# A nanobody against a halobacterial DUF7718 protein

The target is a DUF7718 domain-containing protein from Halobacteria.

Target sequence: MAKLYSRLLGHYDGQPYFISVSVSPNINTVEDFSVAVHYNDPNTEREVQIARIDTAHETVHFDRLYKRNQPKDTNVDFSVWDAEQHLEENWRQYASTYAENHAD

Starting nanobody, numbered sequentially along the chain: EVQLVESGGGLVKPGGSLRLSCAASGFTFSDNPMAWFRQAPGKEREFVSAIRKDGFTNYVDSVKGRFTISRDNAKNSLYLQMNSLRAEDTAVYYCAAALQTARKYGFTFYWGQGTLVTVSS

Folding the sequences together gives this model.
Amino acid sequence: MAKLYSRLLGHYDGQPYFISVSVSPNINTVEDFSVAVHYNDPNTEREVQIARIDTAHETVHFDRLYKRNQPKDTNVDFSVWDAEQHLEENWRQYASTYAENHAD
Amino acid sequence: EVQLVESGGGLVKPGGSLRLSCAASGFTFSDNPMAWFRQAPGKEREFVSAIRKDGFTNYVDSVKGRFTISRDNAKNSLYLQMNSLRAEDTAVYYCAAALQTARKYGFTFYWGQGTLVTVSS
């Protein structure tokens, strides 16, 4: 996957959250995409994805990584632009749910 | 042949305004999302703003509230109104079109040649 772009969505609970759009095989010709909301965990210094919408085998999947069981919705019909719009509109709610599910 | 021609760049002082235009041809403009990207010297090309065919817009955070993307489908034209310009906005600005391919989720980017915006005292 090649990164088309990444941008700051905003802050939740003092942490910056980003949306990243990645494409394959390259940025000029896209056959597959992945759109993810993520932050960098200050304790582990690792990227943590909380939600992802991506293609696999000519279908689109919504991975709800913010939920405890991390369910995957299949047969959603998102373009890459629909996926970005959905995540931008909902990322704060998903971050809130993630924080509740990972609270000590 | 897809063609994208940017214009409206120039030298402006901090706090000033510029309006970029992009004339598009060779595809059905109204059916396609359009975007602005920019590239500062020595840096990677970065996303600035996009507008979908339904009018939905998004912006990189550093330009929110200062830049406004718009389109005129009758004129096959894309615009970027840039207000409250800062030195960090200095870059070559590229018009981009994302055209859907035969694959259900596939698209191809087409790029203009760019227009230079310099923000300097």

None of these binders has been made or tested, and all structures and binding effects are predictions.

## CDR2 and CDR1 beside the target's W81 helix

For the mutant with N to P at position 58, in CDR2, the predicted strength of binding grows. N58 lies against the target's R7 and hydrogen-bonds to its E84. Proline gives up that bond and rests on both residues, while the binder's R52 and F56 gain contact with the target's D82 and E84, respectively. The rigid ring may settle CDR2 against the helix. This mutant becomes the parent sequence.

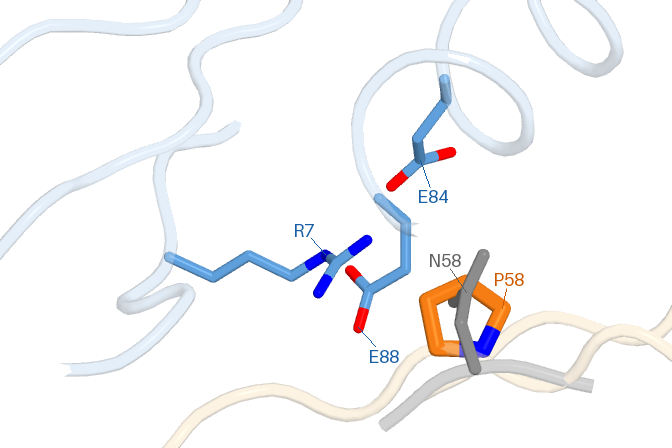
N to P at position 58, with the old side chain gray, the new one orange, and target residues R7, E84 and E88 blue. These views use one predicted model apiece and draw its polar contacts as dashes; the discussion ignores those that don't recur across predictions.

P to V at position 33, in CDR1, produces tighter predicted binding than the parent sequence. Both side chains touch the target's W81, so the contacts alone do not explain the gain, although branched valine may fit the indole ring better. V33 is carried forward.

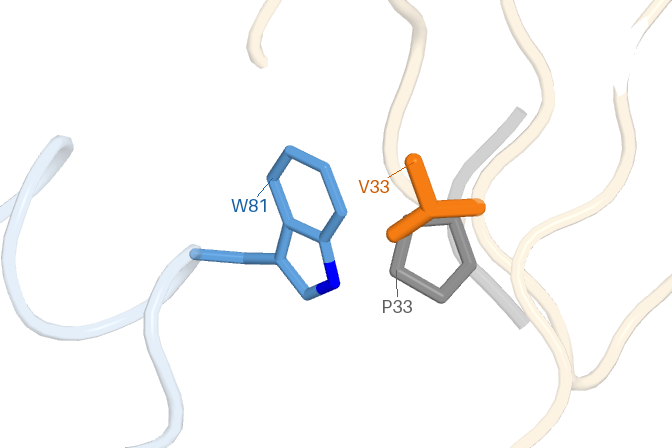
P to V at position 33, with target residue W81.

## CDR3 along the target's N28 and V30

If F to Y at position 107 is introduced, binding is expected to stay about the same. Either CDR3 residue forms a backbone hydrogen bond with the target's V30 and nestles against its V30, V80 and W81. The hydroxyl finds no partner, and the binder's A98 loses touch with the target's W81. The parent sequence keeps F107.

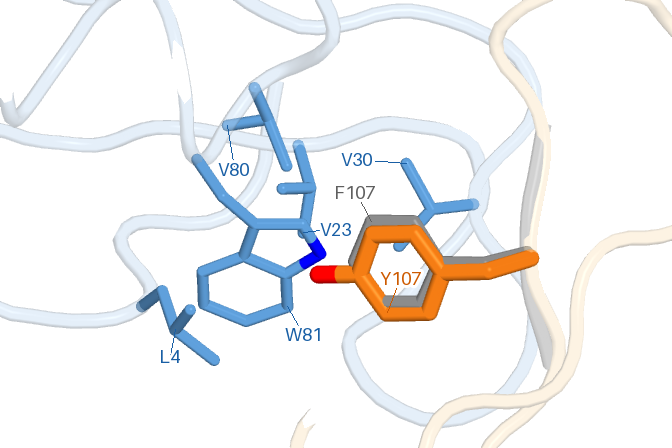
F to Y at position 107, with target residues V30, V80 and W81.

Were the binder to take on F to W at position 109, the predicted result would be an improvement in binding. F109, in CDR3, pairs its backbone with that of the target's N28 and leans on its W81. Tryptophan preserves these contacts, lies against N28 and adds a hydrogen bond to the backbone of the target's I27. Its larger ring and NH donor may suit this partly polar site. W109 is adopted, although the binder's D54 and A98 lose their respective contacts with the target's Q85 and W81.

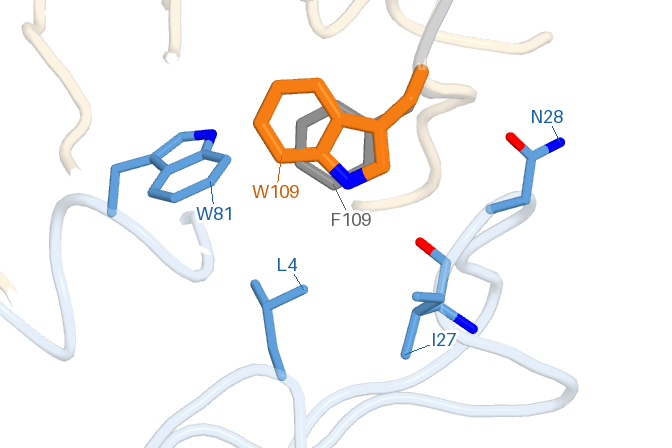
F to W at position 109, with target residues I27, N28 and W81.

The prediction for W to I at position 109 is impaired binding. Isoleucine retains the backbone pairing with the target's N28 and reaches its L4, but loses the bond to I27 and the packing against N28 and W81. Contacts also shift in the framework and CDR2. A short, branched side chain probably cannot cover the surface that a ring does, and W109 stays.

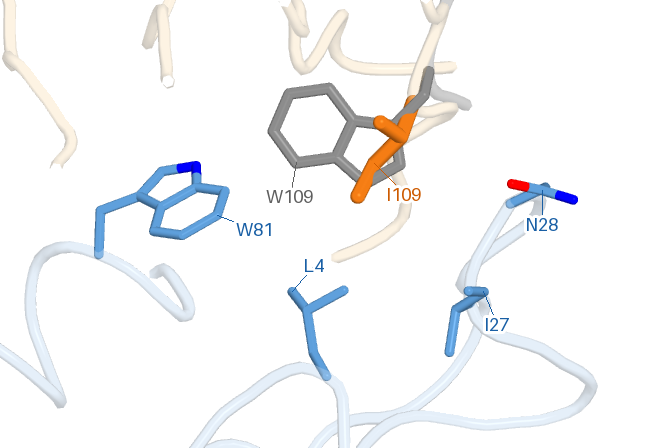
W to I at position 109, with target residues L4, I27, N28 and W81.

## The CDR2 and CDR3 sides of the interface

With P to H at position 58, modelled engagement of the target wanes sharply. Histidine hydrogen-bonds to the target's E84 but leaves its R7. Despite new contacts elsewhere, the binder's F56 comes away from the target's E84 and E88, and the binder's Y105 from the target's F33. The new bond apparently cannot make up for the disturbed packing, so P58 remains.

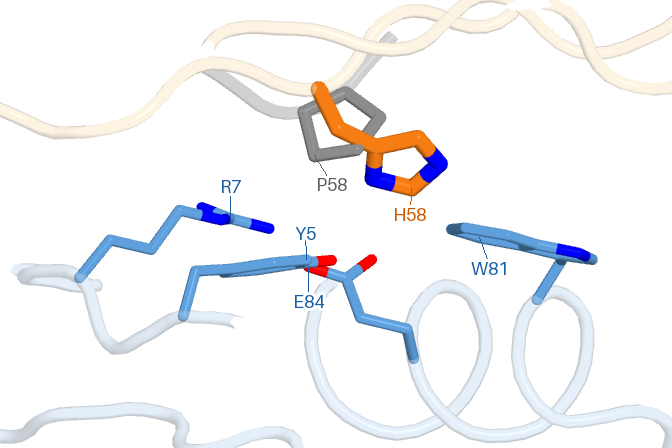
P to H at position 58, with target residues Y5, R7, W81 and E84.

For the mutant combining D to N at position 54 with G to M at position 106, the computed strength of binding grows. In CDR2, D54 only grazes the target's Q85, whereas N54 hydrogen-bonds to it and removes a negative charge near an acidic helix. In CDR3, methionine lays a side chain against the target's E31, which glycine hardly reaches. The binder's K104 gains contacts with the target's D77 and S79, while the binder's R103 releases the target's E31 and D32. Both mutations enter the parent sequence, and neither can be credited alone.

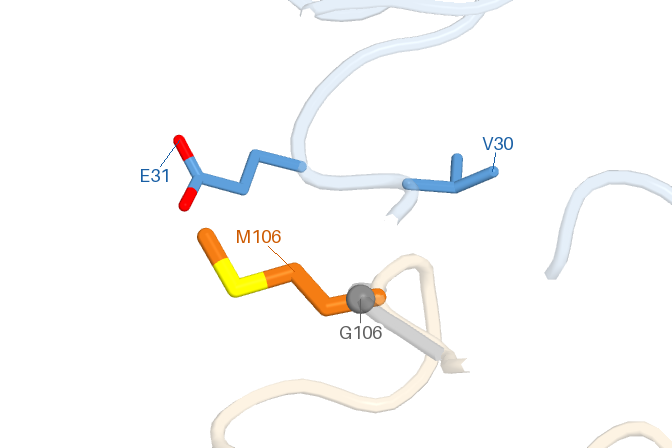
G to M at position 106, with target residues V30 and E31.

Y to F at position 105, compared with the parent sequence, produces equivalent predicted binding. This CDR3 ring still sits among the target's F33, T55, E58 and V60, but loses contact with E31 and a hydrogen bond to the E58 backbone. The binder's R103 bonds to that backbone instead, which may help make the hydroxyl dispensable. Y105 is retained.

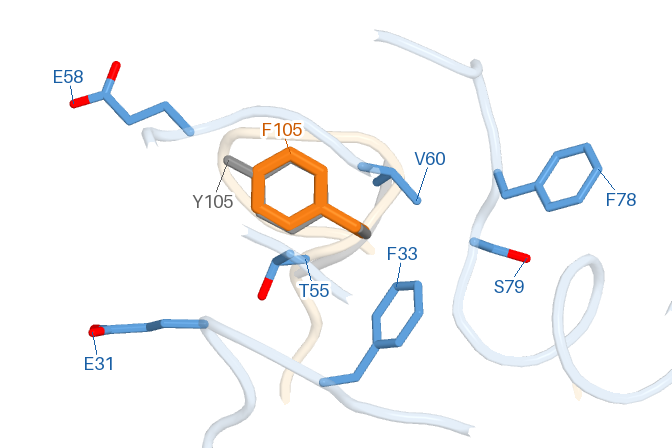
Y to F at position 105, with target residues E31, F33, T55, E58 and V60.

If F to K at position 56 is introduced, binding is expected to weaken. In CDR2, F56 spreads across the target's E84, Q85 and E88, whereas lysine merely brushes Q85 and E88. The binder's R52 also loses its packing against the target's D82. Although acidic, this patch seems to reward a broad ring more than a flexible positive charge, and F56 stays.

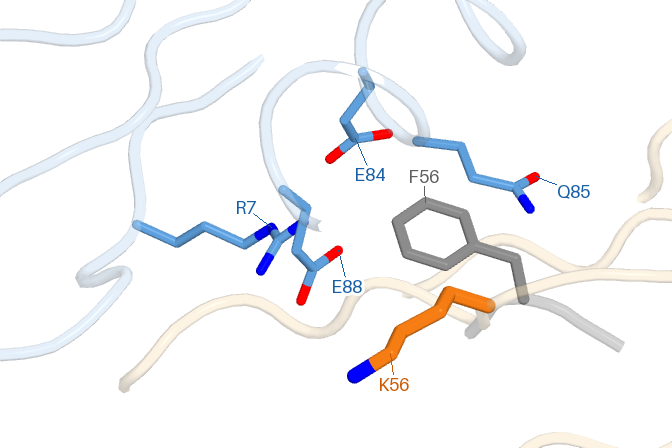
F to K at position 56, with target residues E84, Q85 and E88.

Were the binder to take on K to R at position 104 and Y to M at position 105, the predicted result would be a large loss of binding. Arginine keeps the salt bridges to the target's D77 and D82, but not lysine's bond to the D77 backbone or its close fit along D77, F78 and S79. Methionine occupies much of the tyrosine site, yet loses the target's E31 and the bond to its E58 backbone. The binder's R103 also loses its salt bridge to that glutamate. Either mutation could be responsible, and neither is kept.

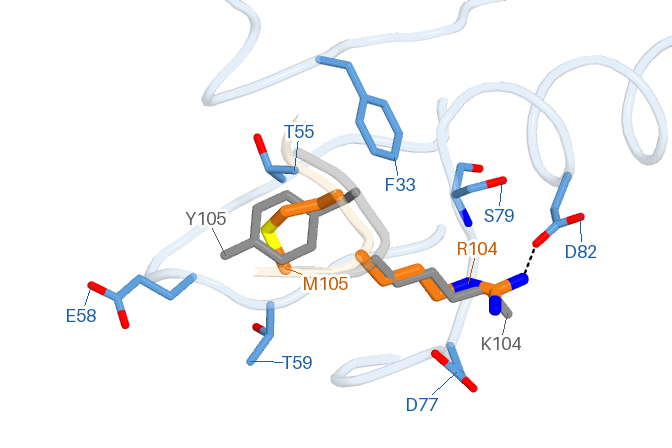
K to R at position 104 and Y to M at position 105, with target residues F33, E58, D77 and D82.

The prediction for P to W at position 58 is essentially unaltered binding. Like proline, tryptophan touches the target's R7 and E84, and it also reaches W81 and hydrogen-bonds to Y5. The binder's F56, however, loses the target's E84, so gains and losses may cancel. Bulk alone evidently does not explain the histidine result. The parent sequence keeps P58.

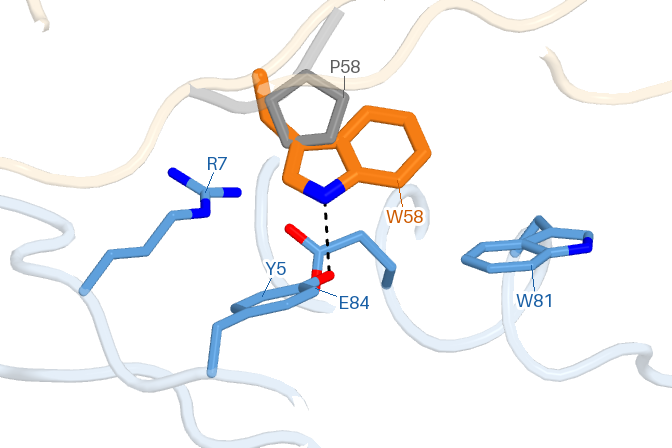
P to W at position 58, with target residues Y5, R7, W81 and E84.

With F to N at position 56 and W to R at position 109, predicted engagement of the target falls steeply. No reliable bound structure emerges, so the new contacts are unknown. The mutations remove rings that cover the target's helix around Q85 and its surface at N28 and W81, plausibly weakening both areas at once. Their effects cannot be separated, and both are discarded.

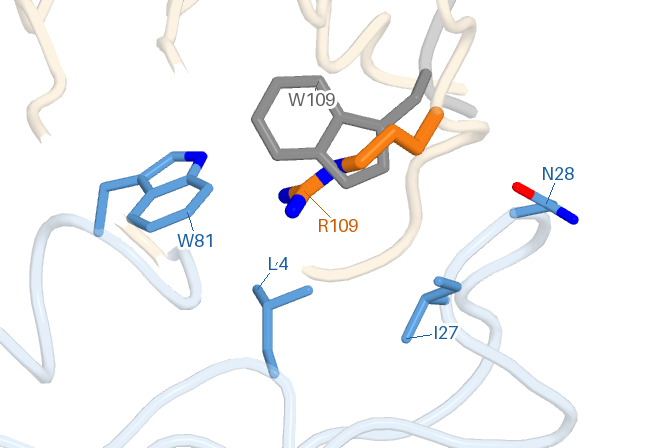
W to R at position 109, with target residues I27, N28 and W81.

## The surface around the target's V30 and W81

For the mutant with Y to D at position 59 and F to Y at position 107, the predicted strength of binding persists. Position 59, in CDR2, only skims the target's R7 with either side chain, and aspartate forms no salt bridge there. Y107 reproduces the contacts of phenylalanine with the target's V30, V80 and W81. The parent sequence is unchanged.

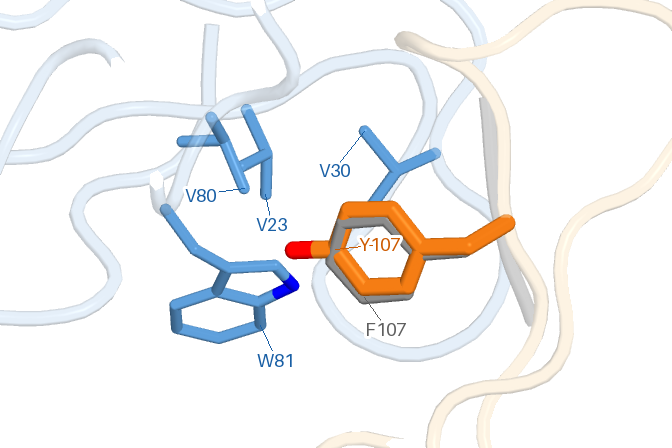
F to Y at position 107, with target residues V23, V30, V80 and W81.

F to R at position 107 produces far looser predicted binding than the parent sequence. The mutant cannot be placed on the target with confidence. A likely reason is that the target's V30, V80 and W81 form a nonpolar site, which suits a phenyl ring but offers little to compensate for burying a charge. F107 remains.

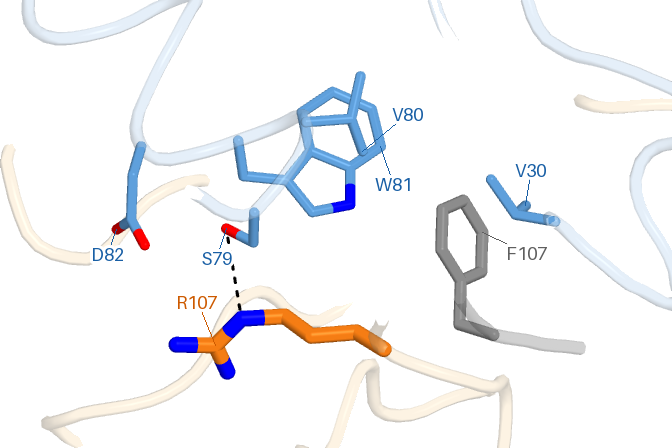
F to R at position 107, with target residues V30, V80 and W81.

If W to Y at position 109 is introduced, binding is expected to stay about the same. Tyrosine keeps only the backbone pairing with the target's N28, without the bond to I27 or the packing on N28 and W81. Isoleucine loses these too and fares worse, so the contacts do not explain the difference. W109 is retained.

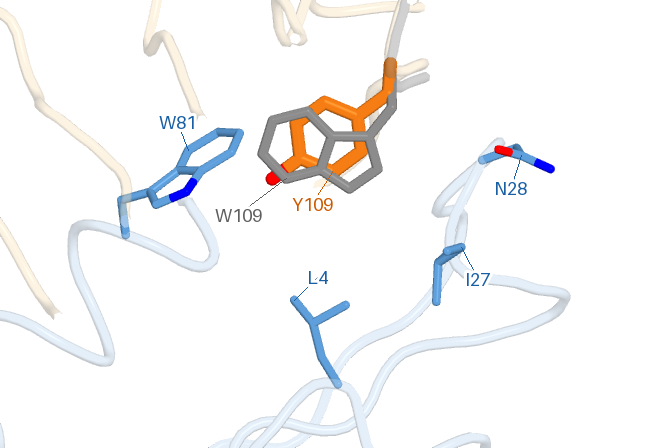
W to Y at position 109, with target residues I27, N28 and W81.

Were the binder to take on V to Y at position 33, the expected result would be a loss of binding. Both residues meet the target's W81, leaving no clear cause in the contacts. Tyrosine may be too large to sit comfortably beside the indole, and V33 stays.

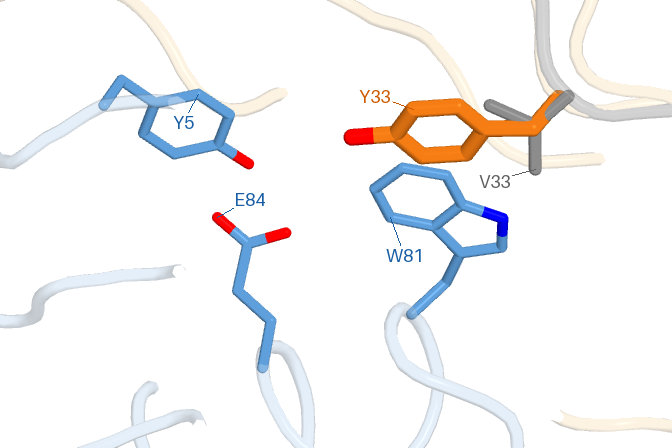
V to Y at position 33, with target residues Y5, W81 and E84.

The prediction for W to F at position 109 is essentially unaltered binding. Phenylalanine holds the backbone pairing with the target's N28 and the contact with its W81. The hydrogen bond to the target's I27 disappears, but the binder's framework residue W111 now rests on I27. The earlier advantage of tryptophan therefore does not recur in this parent sequence, suggesting that its extra bond is not essential. W109 is kept.

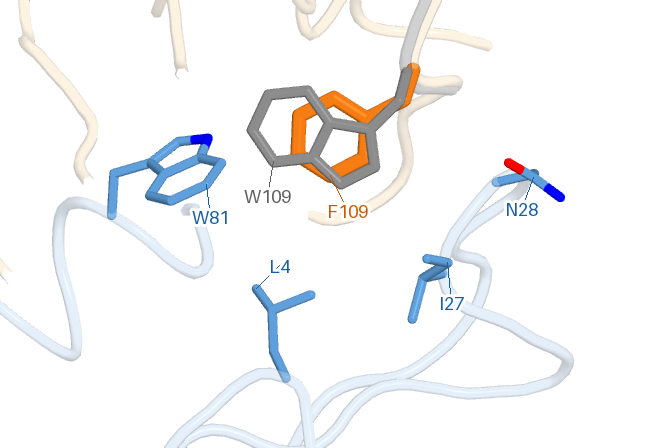
W to F at position 109, with target residues I27, N28 and W81.

With F to Y at position 107, now alone in the current parent sequence, modelled engagement of the target persists about unchanged. The backbone bond to the target's V30 and the packing against its V30, V80 and W81 all survive. The shared ring appears to be what matters, and F107 stays.

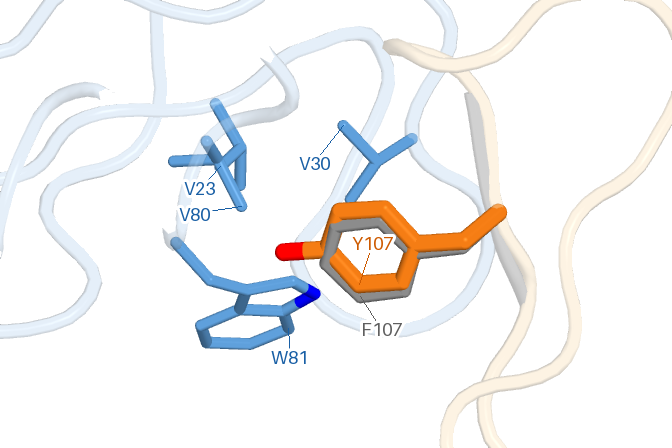
F to Y at position 107, with target residues V23, V30, V80 and W81.

For the mutant with V to T at position 33, the predicted strength of binding holds steady. Threonine has nearly the shape of valine and likewise touches the target's W81. Together with the proline and tyrosine results, this suggests that a small, branched shape matters more than strict hydrophobicity. V33 is retained.

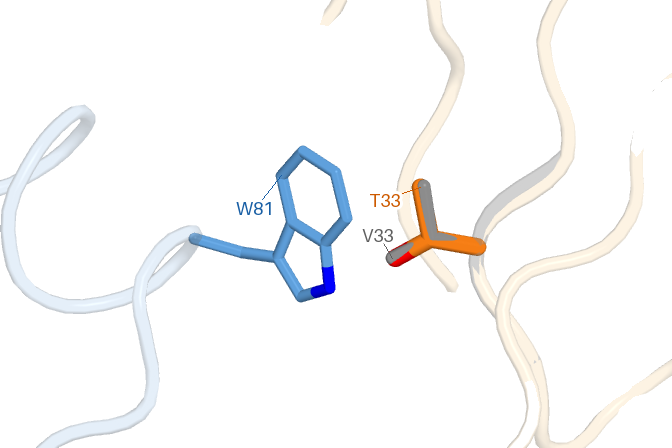
V to T at position 33, with target residue W81.

## The interface as a whole

The best design carries V33, N54, P58, M106 and W109. It is predicted to bind far better than the starting nanobody, with a confidently modelled interface.

Final sequence: EVQLVESGGGLVKPGGSLRLSCAASGFTFSDNVMAWFRQAPGKEREFVSAIRKNGFTPYVDSVKGRFTISRDNAKNSLYLQMNSLRAEDTAVYYCAAALQTARKYMFTWYWGQGTLVTVSS

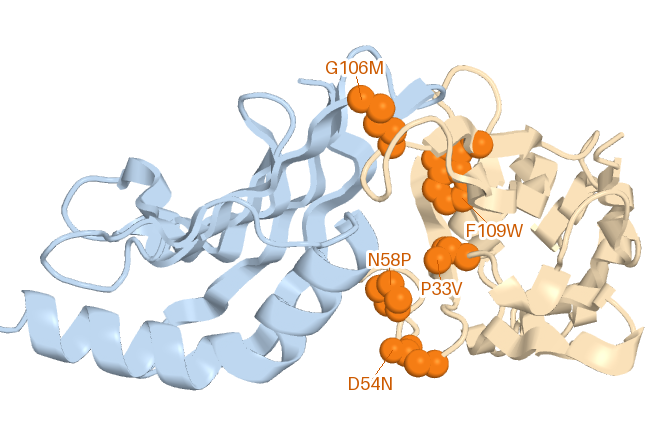
The final complex, with the target pale blue, the binder pale orange, and side chains that differ from the start as orange spheres.

The predictions favor a binder that surrounds the target's W81 and pairs its CDR3 backbone with the target's N28 and V30. This calls for F or Y at binder position 107, an aromatic ring at 109, and a small, branched V or T at 33. Y or F serves at 105, beside a K104 that forms salt bridges with the target's D77 and D82. In CDR2, the predictions favor F at 56 and P or W at 58, while the unvaried R52 grips the target's W81, D82 and Q85. The binder's N54 and M106 are supported only as a pair.

The predictions argue against R at 107, I at 109, Y at 33, K at 56 and H at 58, and against combining R104 with M105 or N56 with R109. Although the target offers many acidic side chains, they favor keeping the binder's well-fitted aromatic rings over exchanging them for positive charge.